# A two-helix minibinder on a fascin-like domain

The surface covered by the binder was a stretch of β-strands bearing aromatic and methionine side chains, bordered by short helices and arginine-bearing loops. It belonged to a fascin-like domain-containing protein from Priestia aryabhattai.

Target sequence: MYYYDPYSNRYLDDSFINQRQTWRMALRGFNGKYVAAPDGGTHRQLIADRDVRDIWETFTLIQTPWEGRDRYALRTHNGTFVTADLANNGIVKADARHIGEWEIFRVHFFMWERRPRLALQADRGNGYYVSADPNKGYQLAADRPGVGEWERFGYEYF

Starting binder, 63 residues: NKEEIEKMYEELVKILKELQEKQYDIYQNSAGTEEGKKELKIINMLISMVMEMIMMLMKILEQ

The predicted pose of the binder on its target:
């Protein structure tokens, strides 16, 4: 039996809907600051500039197994989805109401300098990695072809 | 010791990826069948357990 899934805007088998894995998480830029979605990120770019974790810094990591392994979406406290706006230089906001191609990231988990890190790749778009660029005030954009310092994020589950 | 915990984290990440590969294959080949639903329940439980283990190790590794 297929049911409409308002998050992906498609009809999914009930095994997809009932077995979707989610985890609450926070991300830190390489500067040690939490990534925030100001007011849920619907109007402003995500930015790694917060010292404390509160509502704007809390994301839900959502597995998207129908899109392949290592693919996830991120949801803000407002229920909207983190998106890499590839029509606008890959700036990262959270104004999507559904999980489409720009909301699906390939998440790479790895150890760096003896600490767990992740990188977010907009692999359904330009294939670029999300950076917290210090020359842009640590605002997030999917604008780097590889993983360097600005593209390595710390993360916490809670 | 911390070196052993780092190796455990890396092994759990590898196991997570392998479980997600199997999960994807079930979604592609068996979605909607009763057998596929049973297999997904087991795989999803294992993924949840591995993620909890990763979360425990991360608290140590981030100190």

All structures and effects on binding described here were estimates from computational prediction, and none was measured. Each trial altered the template, the best design up to that point, and changes were kept only when they improved on it. Below, changed residues are the binder's and their contact partners are the target's.

## The ends and middle of the interface

The first trial made the change Leu61→His near the end of the second helix, where leucine lay against Met111 and Pro116. Incorporating it was predicted to reduce affinity. Histidine turned to hydrogen-bond with Arg115, and the binder's Glu62 lost several interactions, including its salt bridge to Arg117. The new polar contact apparently did not repay the loss of nonpolar packing.

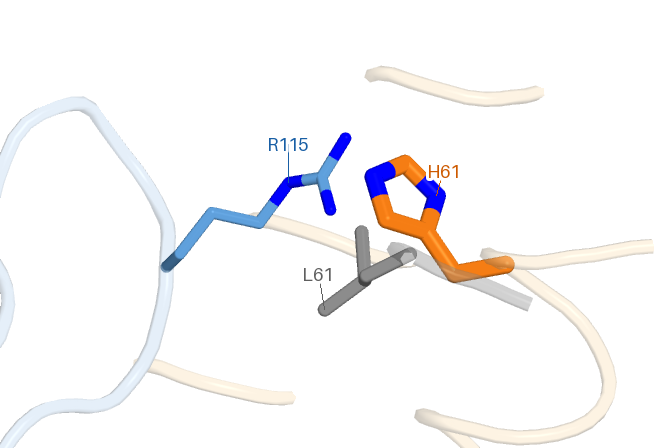
Leu61→His beside target Arg115, with the old binder laid onto the new pose; the old side chain is gray, the new one orange and target residues blue. These views use one predicted model apiece and draw its polar contacts as dashes; the text counts only contacts that most of the models share.

Tyr27→Arg replaced a first-helix ring that touched Phe16 and Pro65 and hydrogen-bonded to the backbone of Ser15. Against the template, the variant's predicted binding was judged worse. It could not be placed reliably, but a flexible, charged chain was probably a poor substitute for a ring on this nonpolar patch.

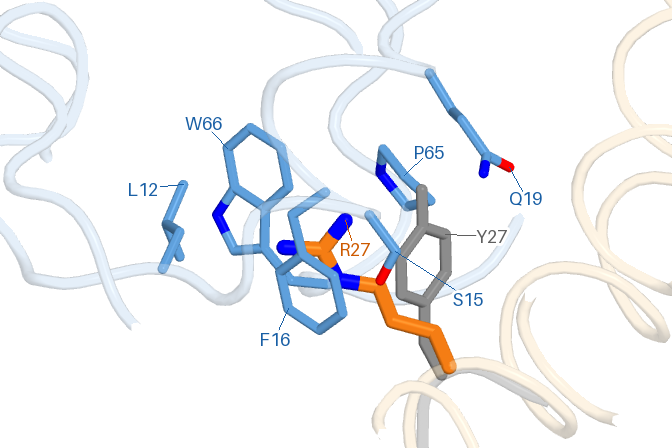
Tyr27→Arg laid onto the template's pose, near target Ser15, Phe16 and Pro65.

Met51→Leu + Leu61→Tyr altered two second-helix residues, the first resting on Trp23 and Tyr157, the second on Met111 and Pro116. Once both were adopted, the binder was expected to hold the target far more loosely. No dependable pose emerged. Both replacements were largely hydrophobic, suggesting a problem of shape at one or both sites.

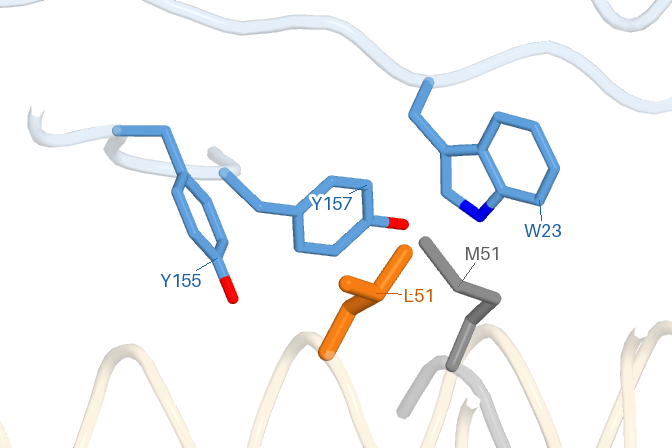
Met51→Leu with target Trp23, Tyr155 and Tyr157.

## The rim and the patch around target Met111

Lys41→Leu changed a second-helix residue that only grazed Gln19. Predicted binding remained comparable. Leucine was just as peripheral, and although the binder's Lys37 gained a contact with Ser15, position 41 seemed to contribute little.

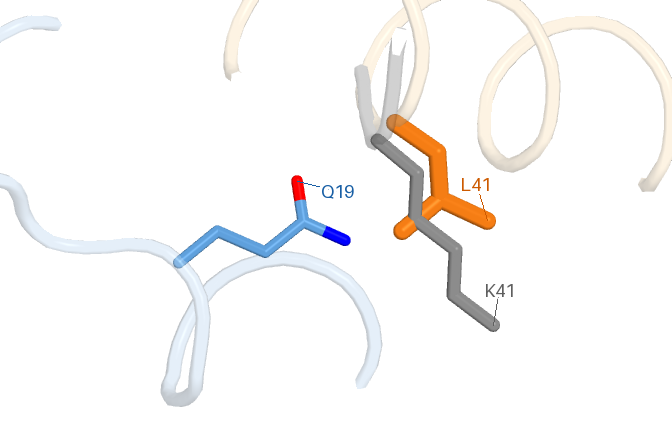
Lys41→Leu beside target Gln19.

Glu3→Asp shortened an acid at the start of the first helix, on the fringe of Arg114. With it in place, computed binding was about the same as for the template. Aspartate formed a salt bridge with Arg114, but such exposed pairs compete with water and often yield little.

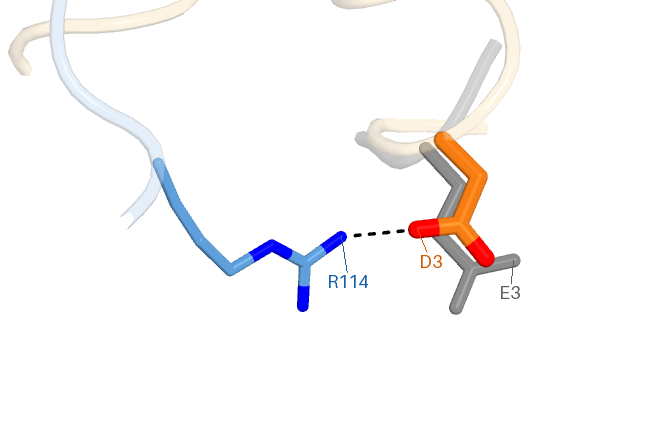
Glu3→Asp beside target Arg114.

Next came Glu6→Leu + Tyr9→Trp in the first helix. Glutamate had touched Met111 and formed a salt bridge with Arg114, while tyrosine lay on Met111 and Pro116 and hydrogen-bonded to Tyr155. Incorporating the pair was predicted to lower affinity. Tryptophan also reached Phe109 and Phe110, but both polar links disappeared, and the binder's Leu61 lost touch with Met111. Extra nonpolar contact and a new salt bridge from the binder's Glu3 apparently did not compensate.

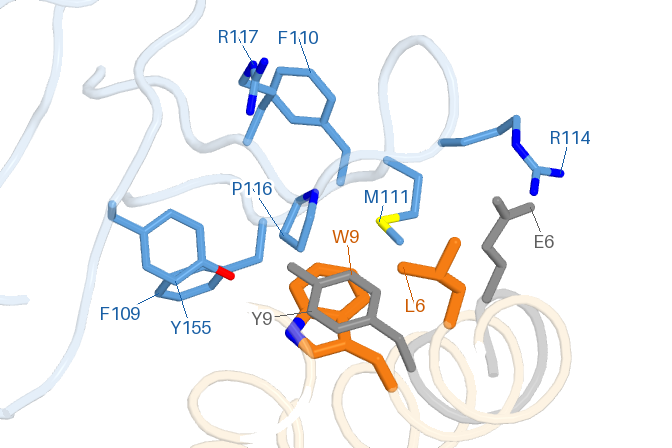
Glu6→Leu + Tyr9→Trp among target Phe109, Phe110, Met111, Arg114, Pro116 and Tyr155.

Glu62→Gln neutralized a residue at the end of the second helix that touched Pro116, formed salt bridges with Arg115 and Arg117, and hydrogen-bonded to Arg115 through the backbone. The variant's modelled binding was judged worse than the template's. Glutamine made only a hydrogen bond to the backbone of Tyr155. Since the two side chains are similar in size, the missing charge was the likely cause.

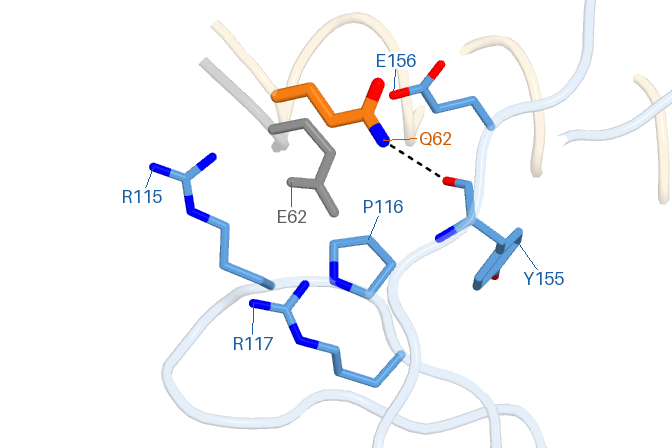
Glu62→Gln with target Arg115, Pro116, Arg117 and Tyr155.

Lys37→Ser + Leu61→Ala shortened two second-helix side chains, one paired with Asp14 and the other resting on Met111 and Pro116. With both adopted, the binder was predicted to bind much more loosely. Its placement became uncertain. Serine could not form the salt bridge and alanine would cover less surface, but their separate costs were unknown.

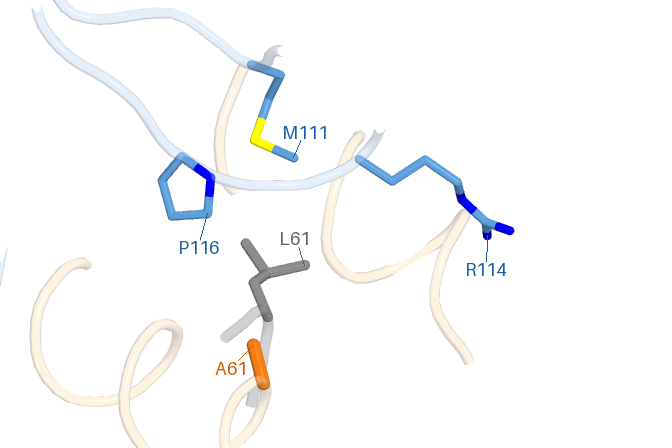
Leu61→Ala laid onto the template's pose, near target Met111, Arg114 and Pro116.

Glu10→Leu replaced a first-helix acid that leaned on Met111. Expected binding after this change stayed comparable. Leucine made the same contact, which probably depended on the side chain's carbons more than its charge.

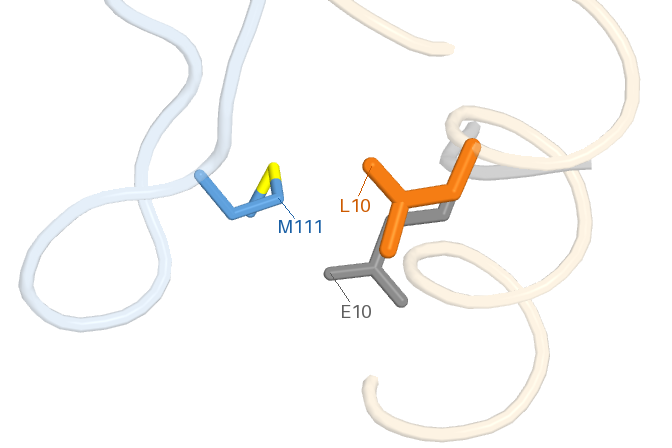
Glu10→Leu against target Met111.

## Polar contacts along the first helix

Gln23→Glu + Lys37→Leu changed a glutamine that hydrogen-bonded to Gln63 and touched Pro65, along with the lysine paired with Asp14. With these in place, predicted binding was far weaker than for the template. No trustworthy pose was found. The changes removed a hydrogen-bond donor and a positive charge, and either loss could have mattered.

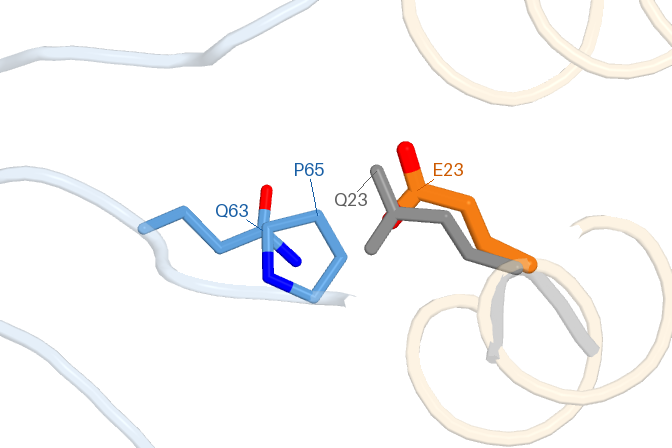
Gln23→Glu laid onto the template's pose, beside target Gln63 and Pro65.

Lys2→Glu + Gln28→Met altered residues at opposite ends of the first helix, which had merely brushed Arg114 and Trp66, respectively. Incorporating them was predicted to boost affinity, and the variant became the template. Glutamate formed a salt bridge with Arg114, while methionine found no lasting partner. The binder's Tyr27 gained Leu12 and Trp66 and its Gln20 gained Gln63, though its Glu62 let go of Arg115 and Pro116. Charge reversal beside an arginine was a plausible explanation, but neither change was tried alone.

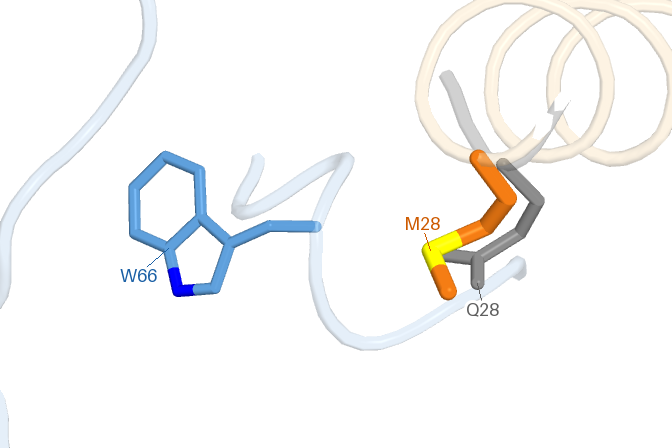
Gln28→Met near target Trp66.

Glu21→Leu replaced an acid that lay against Arg69 and formed a salt bridge with it. Compared with the new template, its computed binding was judged worse. Leucine hardly reached the arginine, and the binder's Gln20 lost its contact with Gln63. The charge pair had probably helped secure the helix against this loop.

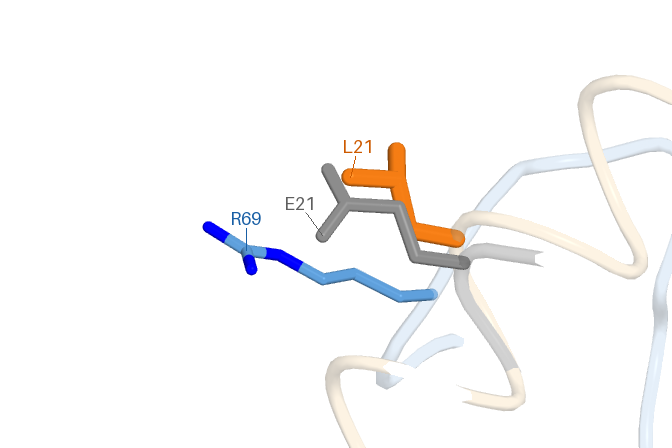
Glu21→Leu beside target Arg69.

Tyr9→Asn + Glu10→Ile changed the ring that covered Phe110, Met111 and Pro116 and hydrogen-bonded to Tyr155, together with its neighbor on Met111. Once these were adopted, the binder was expected to bind far more loosely. The model gave no reliable arrangement. The earlier tolerance of leucine at position 10 cast suspicion on the lost ring, although isoleucine, which suits helices less well, could also have contributed.

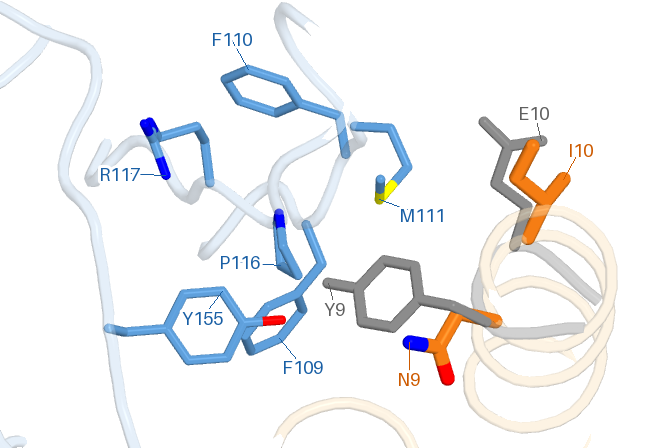
Tyr9→Asn + Glu10→Ile laid onto the template's pose, near target Phe110, Met111, Pro116 and Tyr155.

## The central strands and their border

Met51→Ile changed the residue in the middle of the second helix that rested on Trp23 and Tyr157. Predicted binding deteriorated sharply. The pose was too uncertain to interpret, but isoleucine branches close to the backbone and may have lacked the reach this site required.

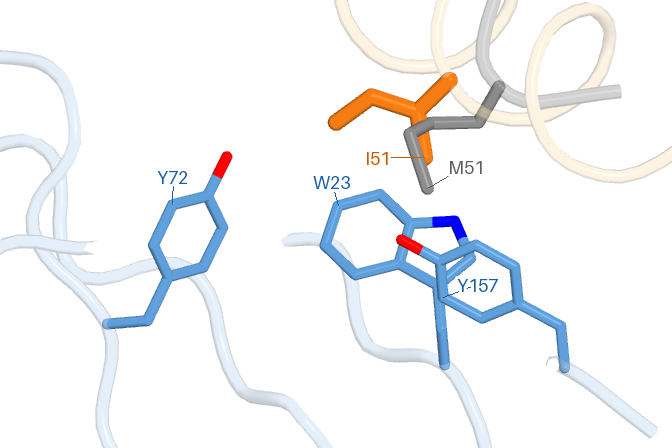
Met51→Ile with target Trp23, Tyr72 and Tyr157.

Met58→Gln put an amide where methionine had contacted Pro116, Tyr155 and Tyr157. With it in place, modelled binding was stronger than for the template, so it was carried forward. Glutamine stayed against Pro116 and Tyr155 and added a hydrogen bond to the backbone of Tyr155. The binder's Glu62 regained Pro116, while a few distant contacts lapsed. Satisfying a backbone group without giving up much packing probably explained the gain.

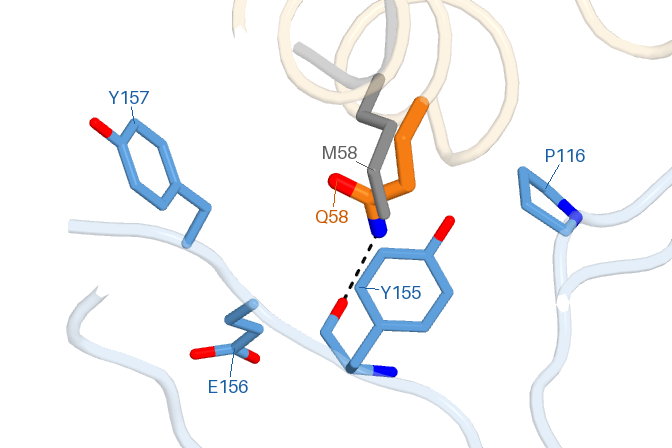
Met58→Gln with target Pro116, Tyr155 and Tyr157.

Val13→Pro replaced a residue within the first helix that sat on Phe109. Incorporating it was predicted to reduce affinity greatly. The binder had no well-defined placement. Proline cannot donate a backbone hydrogen bond and likely distorted the helix.

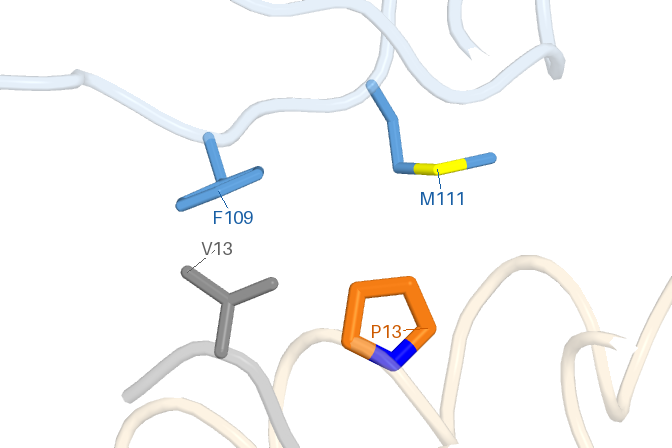
Val13→Pro laid onto the template's pose, near target Phe109 and Met111.

Met51→Phe introduced a ring where methionine, in the current template, touched Trp23 and Phe109. The variant's predicted binding was judged better, and it became the template. Phenylalanine kept both partners and added Met25 and the target's Leu61, while the binder's Met55 also reached Met25. A long, flat side chain seemed to fill this hydrophobic site in a way that the shorter, branched ones tried earlier could not.

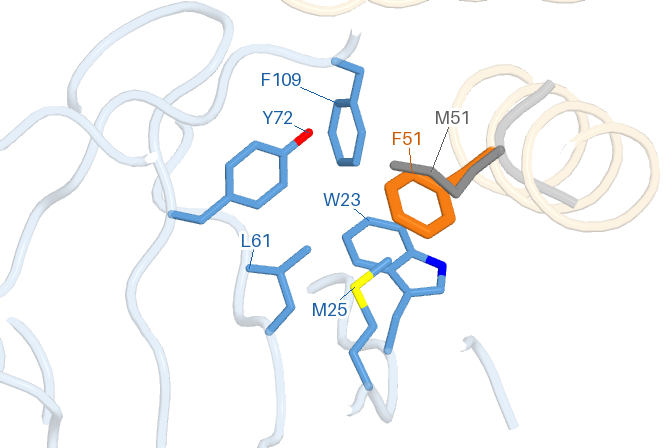
Met51→Phe among target Trp23, Met25, Leu61, Tyr72 and Phe109.

Lys17→Asp + Gln58→Met changed a first-helix lysine lying against Arg69 and Asp70 and the glutamine bonded to the backbone of Tyr155. Once both were adopted, the binder was predicted to bind much more loosely. Aspartate brought its negative charge close to Asp70, methionine lacked the backbone hydrogen bond, and the binder's Phe51 and Met55 both lost Met25. Methionine had already fared worse than glutamine at position 58, and charge repulsion probably added to the cost.

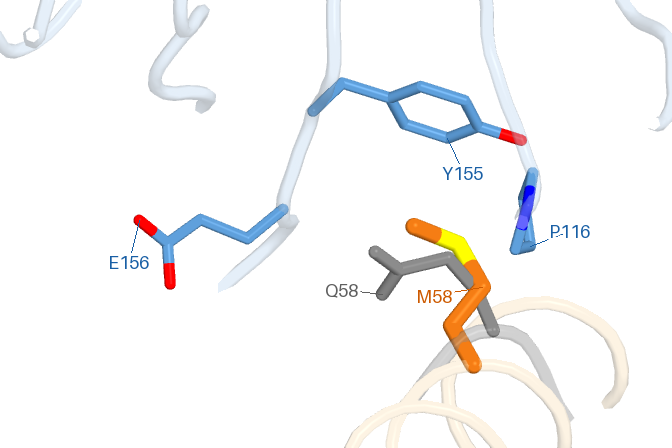
Gln58→Met with target Pro116 and Tyr155.

## The whole interface

The best design carried Lys2→Glu + Gln28→Met + Met51→Phe + Met58→Gln. It was predicted to bind far better than the starting binder, and its interface was modelled with confidence.

Final binder: NEEEIEKMYEELVKILKELQEKQYDIYMNSAGTEEGKKELKIINMLISMVFEMIMMLQKILEQ

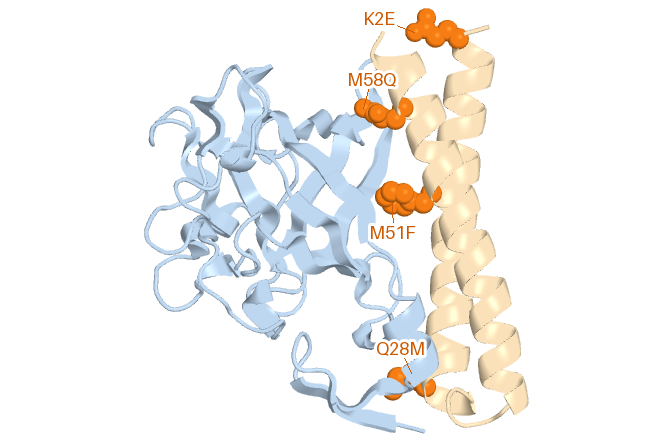
The final complex, with the target pale blue, the binder pale orange and the side chains that differ from the start as orange spheres.

The predictions favored a hydrophobic center, with phenylalanine at binder position 51 against the target's Trp23, Met25, Leu61 and Phe109. Around it, they favored keeping the binder's Tyr9 and Leu61 on target Met111 and Pro116, and its Tyr27 on target Phe16. At position 58 they preferred an amide able to reach the backbone of target Tyr155.

At the rim, the models favored acids at binder positions 21 and 62, facing target Arg69 and Arg117, and possibly at 2 and 6, facing Arg114. Binder positions 3, 10 and 41 tolerated the changes tried singly. The predictions argued against isoleucine at 51, histidine at 61, arginine at 27 and proline within the first helix, and probably against an acid next to target Asp70.